Mutating a nanobody against a phage gp6-like head-tail connector protein

The starting design is a nanobody of 115 residues that sits against a loop and neighbouring helices of a phage gp6-like head-tail connector protein, using its framework as well as its CDRs. All structures and effects on binding here are a prediction model's estimates, and none has been measured.

Target, possibly one domain of the full protein: MDEQTLQQLLSDLKDRLRITWNEEDEYLKKLIQRSETYLSELTNASFDFSKEEWPKEILLERCRYVYNNAGDEFERNFQHELSRLILHVAIGKVGVIRGGETVSGDVQ

Starting nanobody: EVQLVESGGGLVQAGESLRLSCAASGSISSIFLMGWYRQPPGKQREGVAAIRSSGRASYAESVKGRFAISKANAKNTVYLQMNSLRPEDTAVYYCKVFDDDSVYWGQGTQVTVSS

A model of the two together, with the target as the first chain:
């Protein structure tokens, strides 16, 4: 994930969490990166979070759940949406990055 | 593992003051930030104030000049002095501690400000 995208995600996450100070920024960046890894391992894909709204919203919601000590509830509450994301990635309906190139299916 | 215990909440009239306390105990490593967060009825949790180990404090705009965060390092305790309370300050107040790479939340203490 490039630095510009990380900074935008950080700003979006802080707005979502209603945090107005910078003292948590390093923790929040680690949380964003861990959530990126979570989605990558779950889907066997990498996303451009500046372009793909659906993976971005899931990433930010995972961050919110973990931030609020509700990480165990995230998978339970998002089970069907995560299964649908996995399917859509597999059939090429979500843009992904593979080998440094963006790969789009027939319907993106 | 770190445990947090909040105290000092209650029911007060608008214009009055309350002082919240949060004591951290257990296997404390290196606390670098402690903070207070609140969840008003039917609303999302929001940041109120945070204090670094150095003593530098930050505040939400809605509480600046009315609330003061402080700490007692020897007791691993953070305080929130809440002055000039308003009905919109009604919320469950939570303590949060950042200890190294771990984050701990307290169980919350209710503050109710009647008009």
């Amino acid at each position: 994930m490039d630095e510009q995208t990380l900074q935008q995600l950080l700003s979006d996450l802080k707005d979502r969490l209603r945090i107005t100070w910078n003292e948590e920024d390093e923790y929040l960046k680690k949380l964003i990166q861990r959530s990126e890894t979570y989605l990558s391992e779950l889907t066997n894909a990498s996303f451009d979070f500046s372009k793909e709204e659906w993976p971005k919203e899931i990433l930010l919601e995972r961050c919110r759940y973990v931030y609020n000590n509700a990480g165990d509830e995230f998978e339970r509450n998002f089970q069907h949406e995560l299964s649908r994301l996995i399917l859509h990635v597999a059939i090429g309906k979500v843009g992904v990055i593979r080998g440094g190139e963006t790969v789009s299916g027939d319907v993106q | 593992e770190v445990q947090l215990v909040e105290s000092g909440g209650g029911l007060v009239q608008a214009g009055e003051s309350l002082r919240l306390s949060c004591a951290a105990s257990g296997s404390i490593s290196s606390i670098f930030l402690m903070g207070w967060y609140r969840q008003p009825p039917g609303k999302q949790r929001e940041g109120v104030a945070a204090i670094r180990s150095s003593g530098r404090a930050s505040y939400a705009e809605s509480v600046k000049g009315r609330f003061a965060i402080s700490k007692a390092n020897a007791k691993n305790t953070v305080y929130l002095q809440m002055n000039s309370l308003r009905p919109e300050d009604t919320a469950v107040y939570y303590c949060k501690v950042f200890d190294d790479d771990s984050v701990y939340w307290g169980q919350g203490t209710q503050v109710t400000v009647s008009s």

Residues are numbered sequentially along each chain, without an antibody numbering scheme. The nanobody's Tyr37, Ala50 and Ser58 gather around Trp21 in the target's loop, while its Leu33, Arg52 and Ser58 meet Glu23. Its Glu46 and Gly47 lie along the target's Arg18. CDR3 and the adjoining Trp105 face the target's helical residues Glu24, Tyr27, Lys30 and Tyr67.

Each step mutates the reference, meaning the best design so far. Mutated positions always belong to the nanobody.

1. Are Ala57Ile and Phe98Ile together likely to harm binding? Yes, the predicted harm is large. Ala57 in CDR2 has no steady hold on the target, whereas Phe98 in CDR3 rests against the target's Glu24 and Tyr27. The variant cannot be placed reliably, so its new contacts are unknown and neither mutation can be singled out.

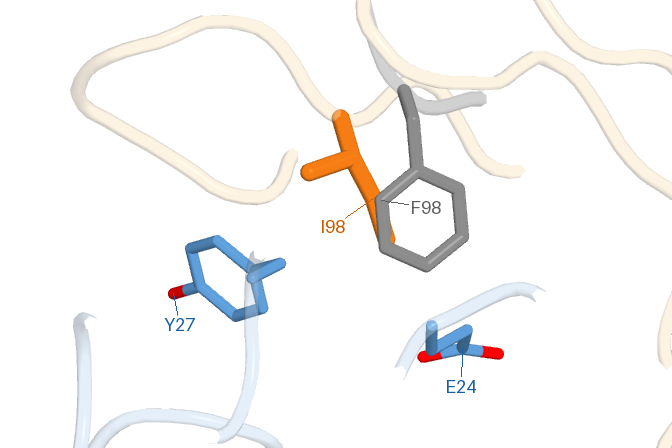
Phe98Ile beside the target's Glu24 and Tyr27, with the old side chain gray, the new one orange and target residues blue. Throughout, dashed lines are the polar contacts of just the one model drawn; the discussion ignores those that don't recur across predictions.

2. Relative to the reference, does Ser58Arg with Phe98Asn bind more tightly or more loosely? More loosely, by prediction. In CDR2, Arg58 keeps serine's contact with the target's Trp21 and turns a hydrogen bond to Glu23 into a salt bridge. Asn98 hydrogen-bonds to the target's Glu24 but gives up Tyr27. Losing that aromatic contact may outweigh the polar gains, though the pair cannot establish this.

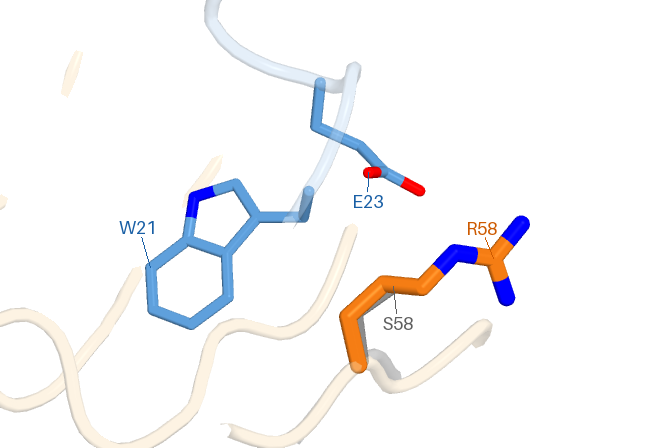
Ser58Arg with the target's Trp21 and Glu23.

3. If only variants that improve binding are worth making, does Phe98Met qualify? It does not; predicted binding goes down. Methionine, flexible and hydrophobic, still reaches the target's Glu24 and Tyr27. Elsewhere, the nanobody's Lys96 stops leaning on the target's Tyr67, while its Tyr37 and Arg56 gain polar contacts. These mixed changes do not clearly explain the decline.

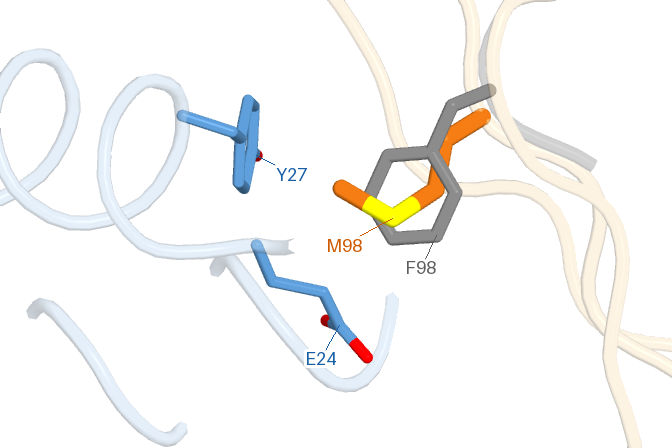
Phe98Met with the target's Glu24 and Tyr27.

4. Is combining Phe32Arg, Ser58Met and Val103Arg likely to be harmful? Yes, it is predicted to be very harmful. In the reference, Phe32 in CDR1 grazes the target's Glu23, Ser58 hydrogen-bonds to that glutamate, and Val103 in CDR3 lies against Tyr27. Methionine cannot donate serine's hydrogen bond, and two hydrophobic positions become charged. With no dependable model of the complex, any of these could be responsible.

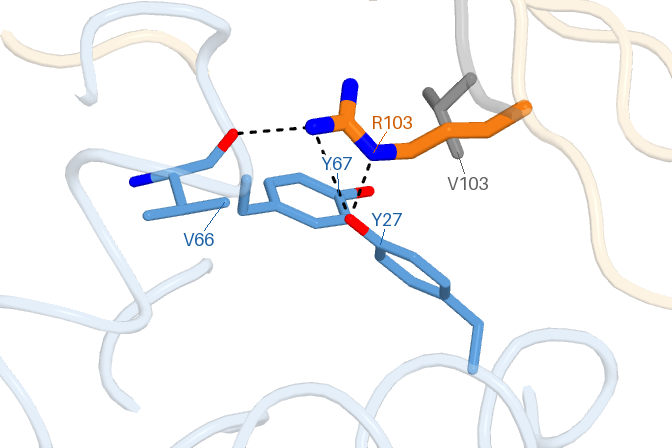
Val103Arg with the target's Tyr27, Val66 and Tyr67.

5. Is the variant carrying Arg52Tyr, Ser58Asp and Phe98Tyr a tighter or a looser binder? It is expected to be far looser. Arg52 and Ser58 both meet the target's Glu23, so these mutations remove a positive charge and add a negative one beside an acidic residue. Repulsion is a plausible cause, but the binding position is uncertain, and the hydroxyl added at position 98 is not tested separately.

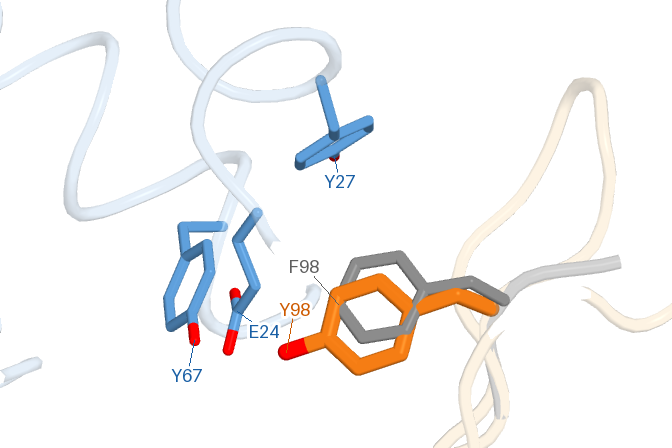
Phe98Tyr, laid onto the earlier design's pose, with the target's Glu24, Tyr27 and Tyr67.

6. Would Ala50Ser with Lys96Ile earn a place in a budget reserved for improvements? No, computed binding falls sharply. Ala50 in CDR2 offers a small nonpolar surface to the target's Trp21, and serine makes it polar. Lys96 in CDR3 forms a salt bridge with the target's Glu24 and both touches and hydrogen-bonds to Tyr67. Isoleucine can make neither polar bond. Either change might explain why the variant finds no convincing placement.

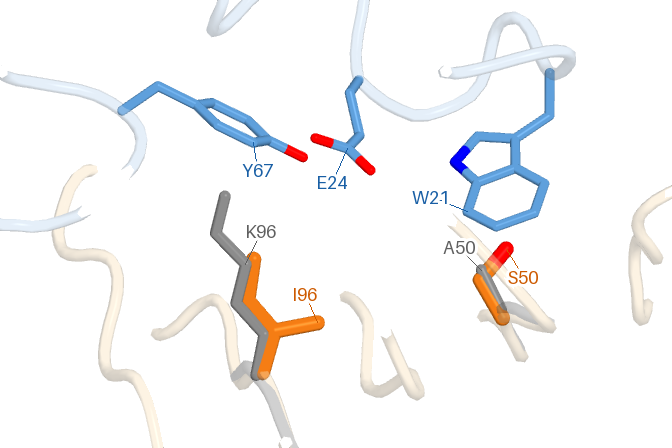
Lys96Ile and Ala50Ser, laid onto the earlier design's pose, with the target's Trp21, Glu24 and Tyr67.

7. Are Ser58Thr and Tyr59Phe likely to hurt binding? Yes, the model expects them to. Both look conservative: threonine keeps the hydroxyl that serine offers the target's Glu23, and Tyr59 in CDR2 only brushes Thr20 and Trp21. Yet the variant's position becomes uncertain, which the old contacts do not explain.

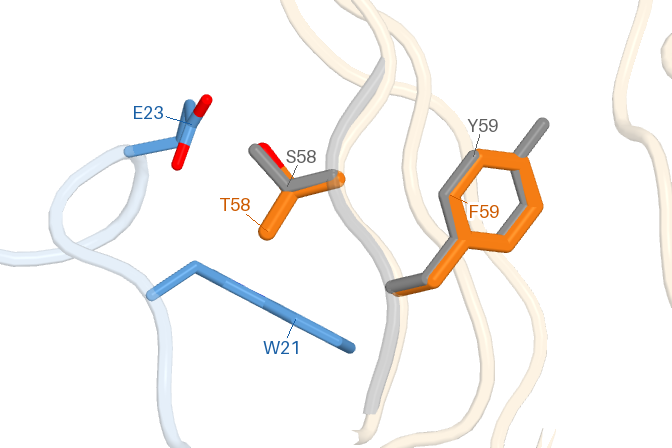
Ser58Thr and Tyr59Phe, laid onto the earlier design's pose, with the target's Trp21 and Glu23.

8. Does Phe98Asn alone tighten or loosen binding? It loosens predicted binding greatly. A small amide replaces the ring that covers the target's Glu24 and Tyr27, and no trustworthy complex emerges. The starting design appears to depend on that ring. Step 2 loses less with the same mutation, suggesting that Arg58 partly compensates.

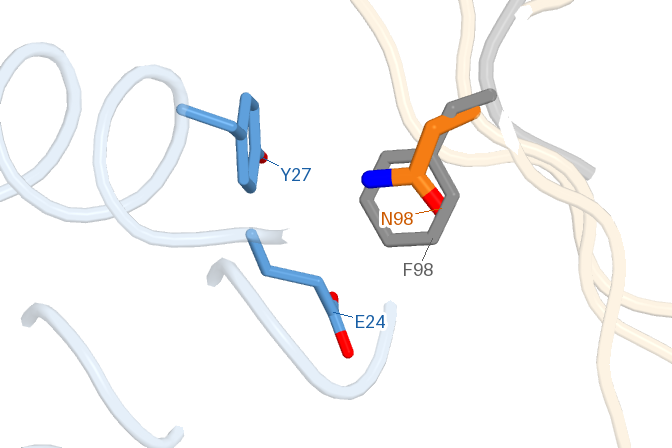
Phe98Asn with the target's Glu24 and Tyr27.

9. Does Ser58Arg alone qualify as an improvement? It does not; modelled binding drops. Arg58 stays against the target's Trp21 and makes a salt bridge with Glu23. However, the nanobody's Lys96 loses its own salt bridge with Glu24, while gaining a hydrogen bond to the backbone of Tyr67. One charge pair seems to be traded for another, which only partly accounts for the result.

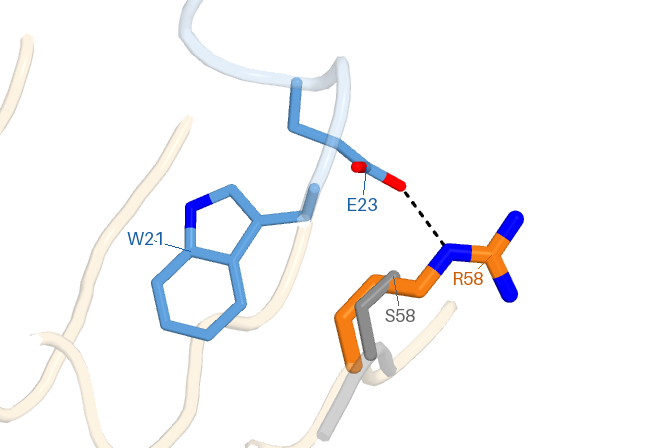
Ser58Arg with the target's Trp21 and Glu23.

10. Are Arg52His, Phe98Arg and Asp101Tyr likely to damage binding? Yes, severely, according to the prediction. They shorten the side chain beside the target's Glu23, replace the ring against Tyr27, and remove the acid that pairs with Lys30. The model cannot settle on a complex, and the loss cannot be divided among the three.

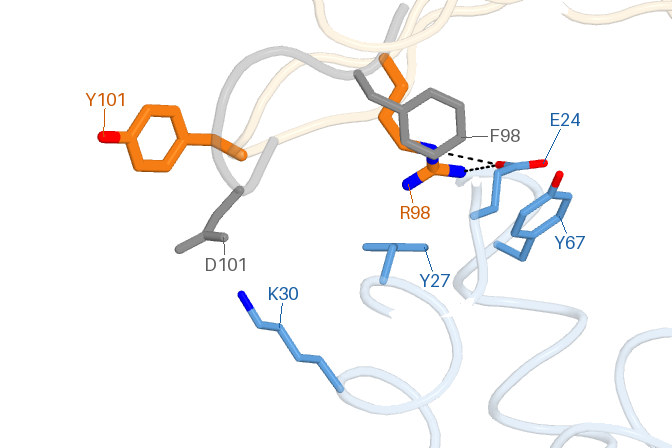
Phe98Arg and Asp101Tyr with the target's Glu24, Tyr27, Lys30 and Tyr67.

11. Compared with the reference, is Val103His a tighter or a looser binder? Tighter, the model predicts. Of the target's two nearby tyrosines, valine touches only Tyr27. Histidine lies against both Tyr27 and Tyr67 and hydrogen-bonds to Tyr27, so a polar ring seems well suited to this spot. The nanobody's Leu33 also reaches the target's Glu24, and the gain comes even though Lys96 loses its polar bonds to Glu24 and Tyr67. This variant becomes the reference.

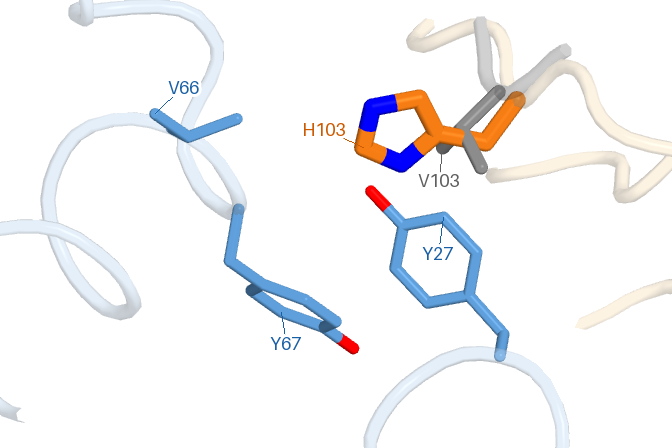
Val103His with the target's Tyr27, Val66 and Tyr67.

12. With funds only for improved binders, is the combination of Leu33Asn, Asp101Trp and His103Ser worth making? No, predicted binding goes far down. Leu33 in CDR1 rests against the target's Glu23 and Glu24, whereas asparagine just skims Glu23. Trp101 touches the target's Lys30 but cannot form aspartate's salt bridge. Ser103 keeps contact with Tyr27, losing both the hydrogen bond and Tyr67. All three sites give something up, so the cost may be shared.

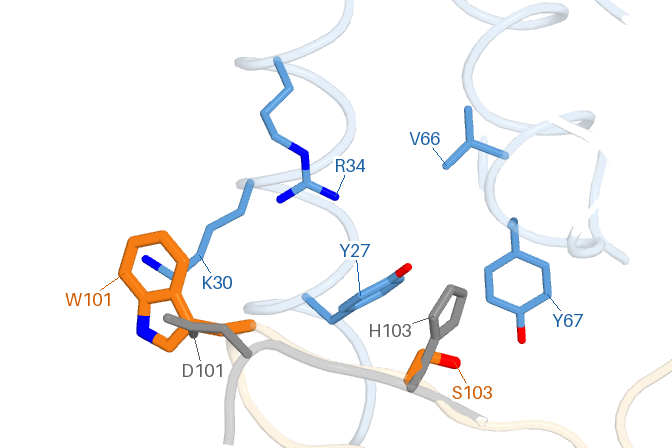
His103Ser and Asp101Trp with the target's Tyr27, Lys30, Arg34, Val66 and Tyr67.

13. Are Arg56Lys, Ser58Arg and Asp101Ile likely to be harmful? No, they are predicted to help. Arg56 in CDR2 has only a glancing contact with the target's Glu23, and Lys56 has no steady partner. Ile101 loses the salt bridge with Lys30. Arg58 lies against the target's Trp21 and Glu23 and pairs with the glutamate's charge. That is the visible gain, but Ser58Arg alone is unfavorable in step 9, so any benefit probably depends on His103 or the accompanying mutations. All three are carried into the new reference.

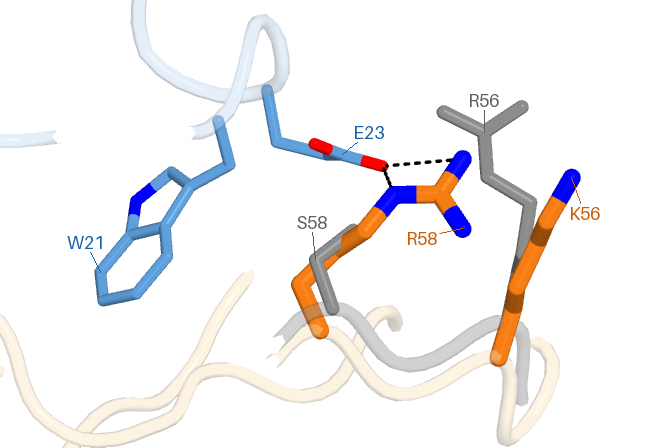
Ser58Arg and Arg56Lys with the target's Trp21 and Glu23.

14. Do Phe98Asn and Ile101Asp make the reference tighter or looser? Tighter, as modelled. Asn98 leaves the target's Tyr27 and scarcely reaches Glu24, while Asp101 restores the salt bridge with Lys30. The nanobody's Lys96 regains its salt bridge with Glu24, and His103 adds a hydrogen bond to the backbone of Tyr67. This variant differs from that of step 2 only by Lys56 and His103, so perhaps histidine's hold on the tyrosines makes the ring at position 98 dispensable. Both mutations are kept, though their separate effects are unknown.

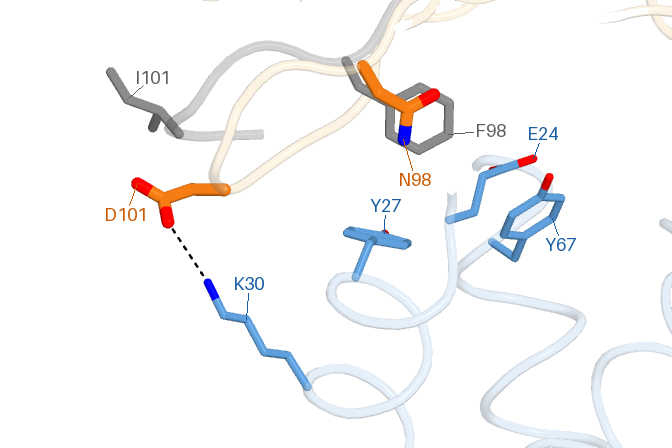
Phe98Asn and Ile101Asp with the target's Glu24, Tyr27, Lys30 and Tyr67.

15. Does the pair Arg58Ser and His103Val make the cut as an improvement? It does not; expected binding falls steeply. These reversions remove arginine's salt bridge with the target's Glu23 and histidine's hydrogen bonds to Tyr27 and Tyr67. What remains is the variant of step 8 plus Lys56, and it too cannot be positioned with confidence. Asn98 apparently needs support from one or both of the removed residues.

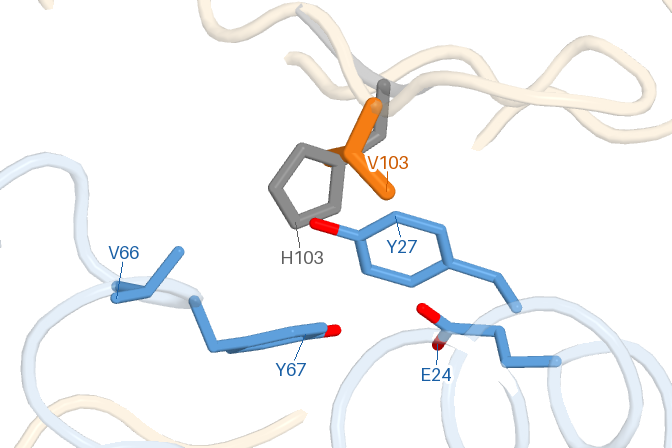
His103Val with the target's Glu24, Tyr27, Val66 and Tyr67.

16. Is Leu33Ile with Tyr59Asn likely to impair binding? Yes, the predicted loss is large. Leu33 lies against the target's Glu23 and Glu24, while Tyr59 has only a faint contact with Thr20. Isoleucine branches closer to the backbone and may fit less well, or the tyrosine may help shape CDR2. The modelled complex is too uncertain to decide.

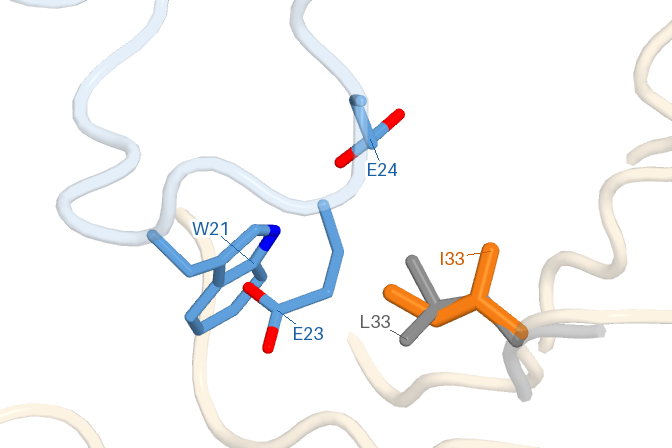
Leu33Ile with the target's Trp21, Glu23 and Glu24.

17. Is the Leu33Asn variant a tighter or a looser binder than the reference? Much looser, by prediction, with no reliable placement on the target. Although leucine's partners, the target's Glu23 and Glu24, are charged, their side chains also have nonpolar stretches. Leucine probably covers these in a way that polar asparagine cannot. Together with step 16, this suggests that shape may matter as well as hydrophobicity.

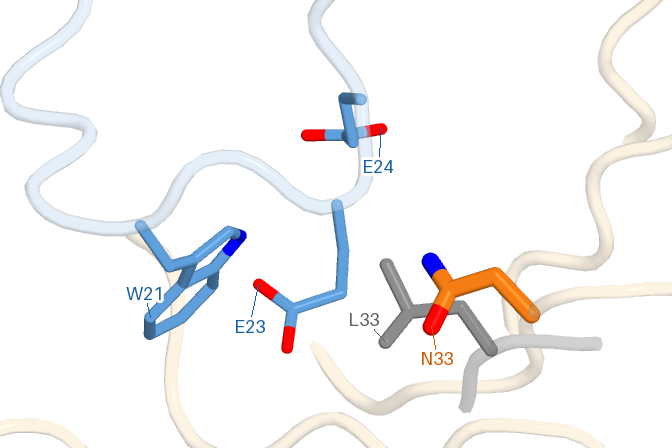
Leu33Asn with the target's Trp21, Glu23 and Glu24.

The best design is that of step 14, which differs from the start by Arg56Lys, Ser58Arg, Phe98Asn and Val103His. It is predicted to bind far better than the starting design, and its modelled interface is confident.

Final nanobody: EVQLVESGGGLVQAGESLRLSCAASGSISSIFLMGWYRQPPGKQREGVAAIRSSGKARYAESVKGRFAISKANAKNTVYLQMNSLRPEDTAVYYCKVNDDDSHYWGQGTQVTVSS

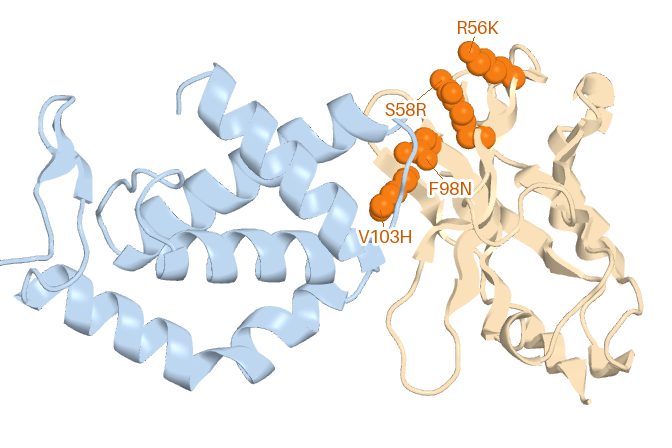
The whole final complex, with the target pale blue, the nanobody pale orange and the side chains that differ from the start as orange spheres.

Against this target, the predictions favor a polar ring at nanobody position 103, where histidine engages the target's Tyr27 and Tyr67, and leucine at position 33 against Glu23 and Glu24. These two have the clearest support from single mutations. The favored design also matches charges: its Arg52 and Arg58 pair with the target's Glu23, Lys96 with Glu24, and Asp101 with Lys30, although a design can improve while losing either of the last two bridges. Small Ala50 sits against the target's Trp21, and the framework's Tyr37, Glu46, Gly47 and Trp105 keep their contacts from start to finish, without being tested by mutation.

The predictions argue against asparagine at position 33 and, less firmly because the mutations come in groups, against an acid facing the target's Glu23 or the replacement of Lys96 or Tyr59. They favor Arg58 and Asn98 only in designs that already carry His103 and also have Lys56. Without that support, serine at position 58 and phenylalanine at position 98 are the preferred choices.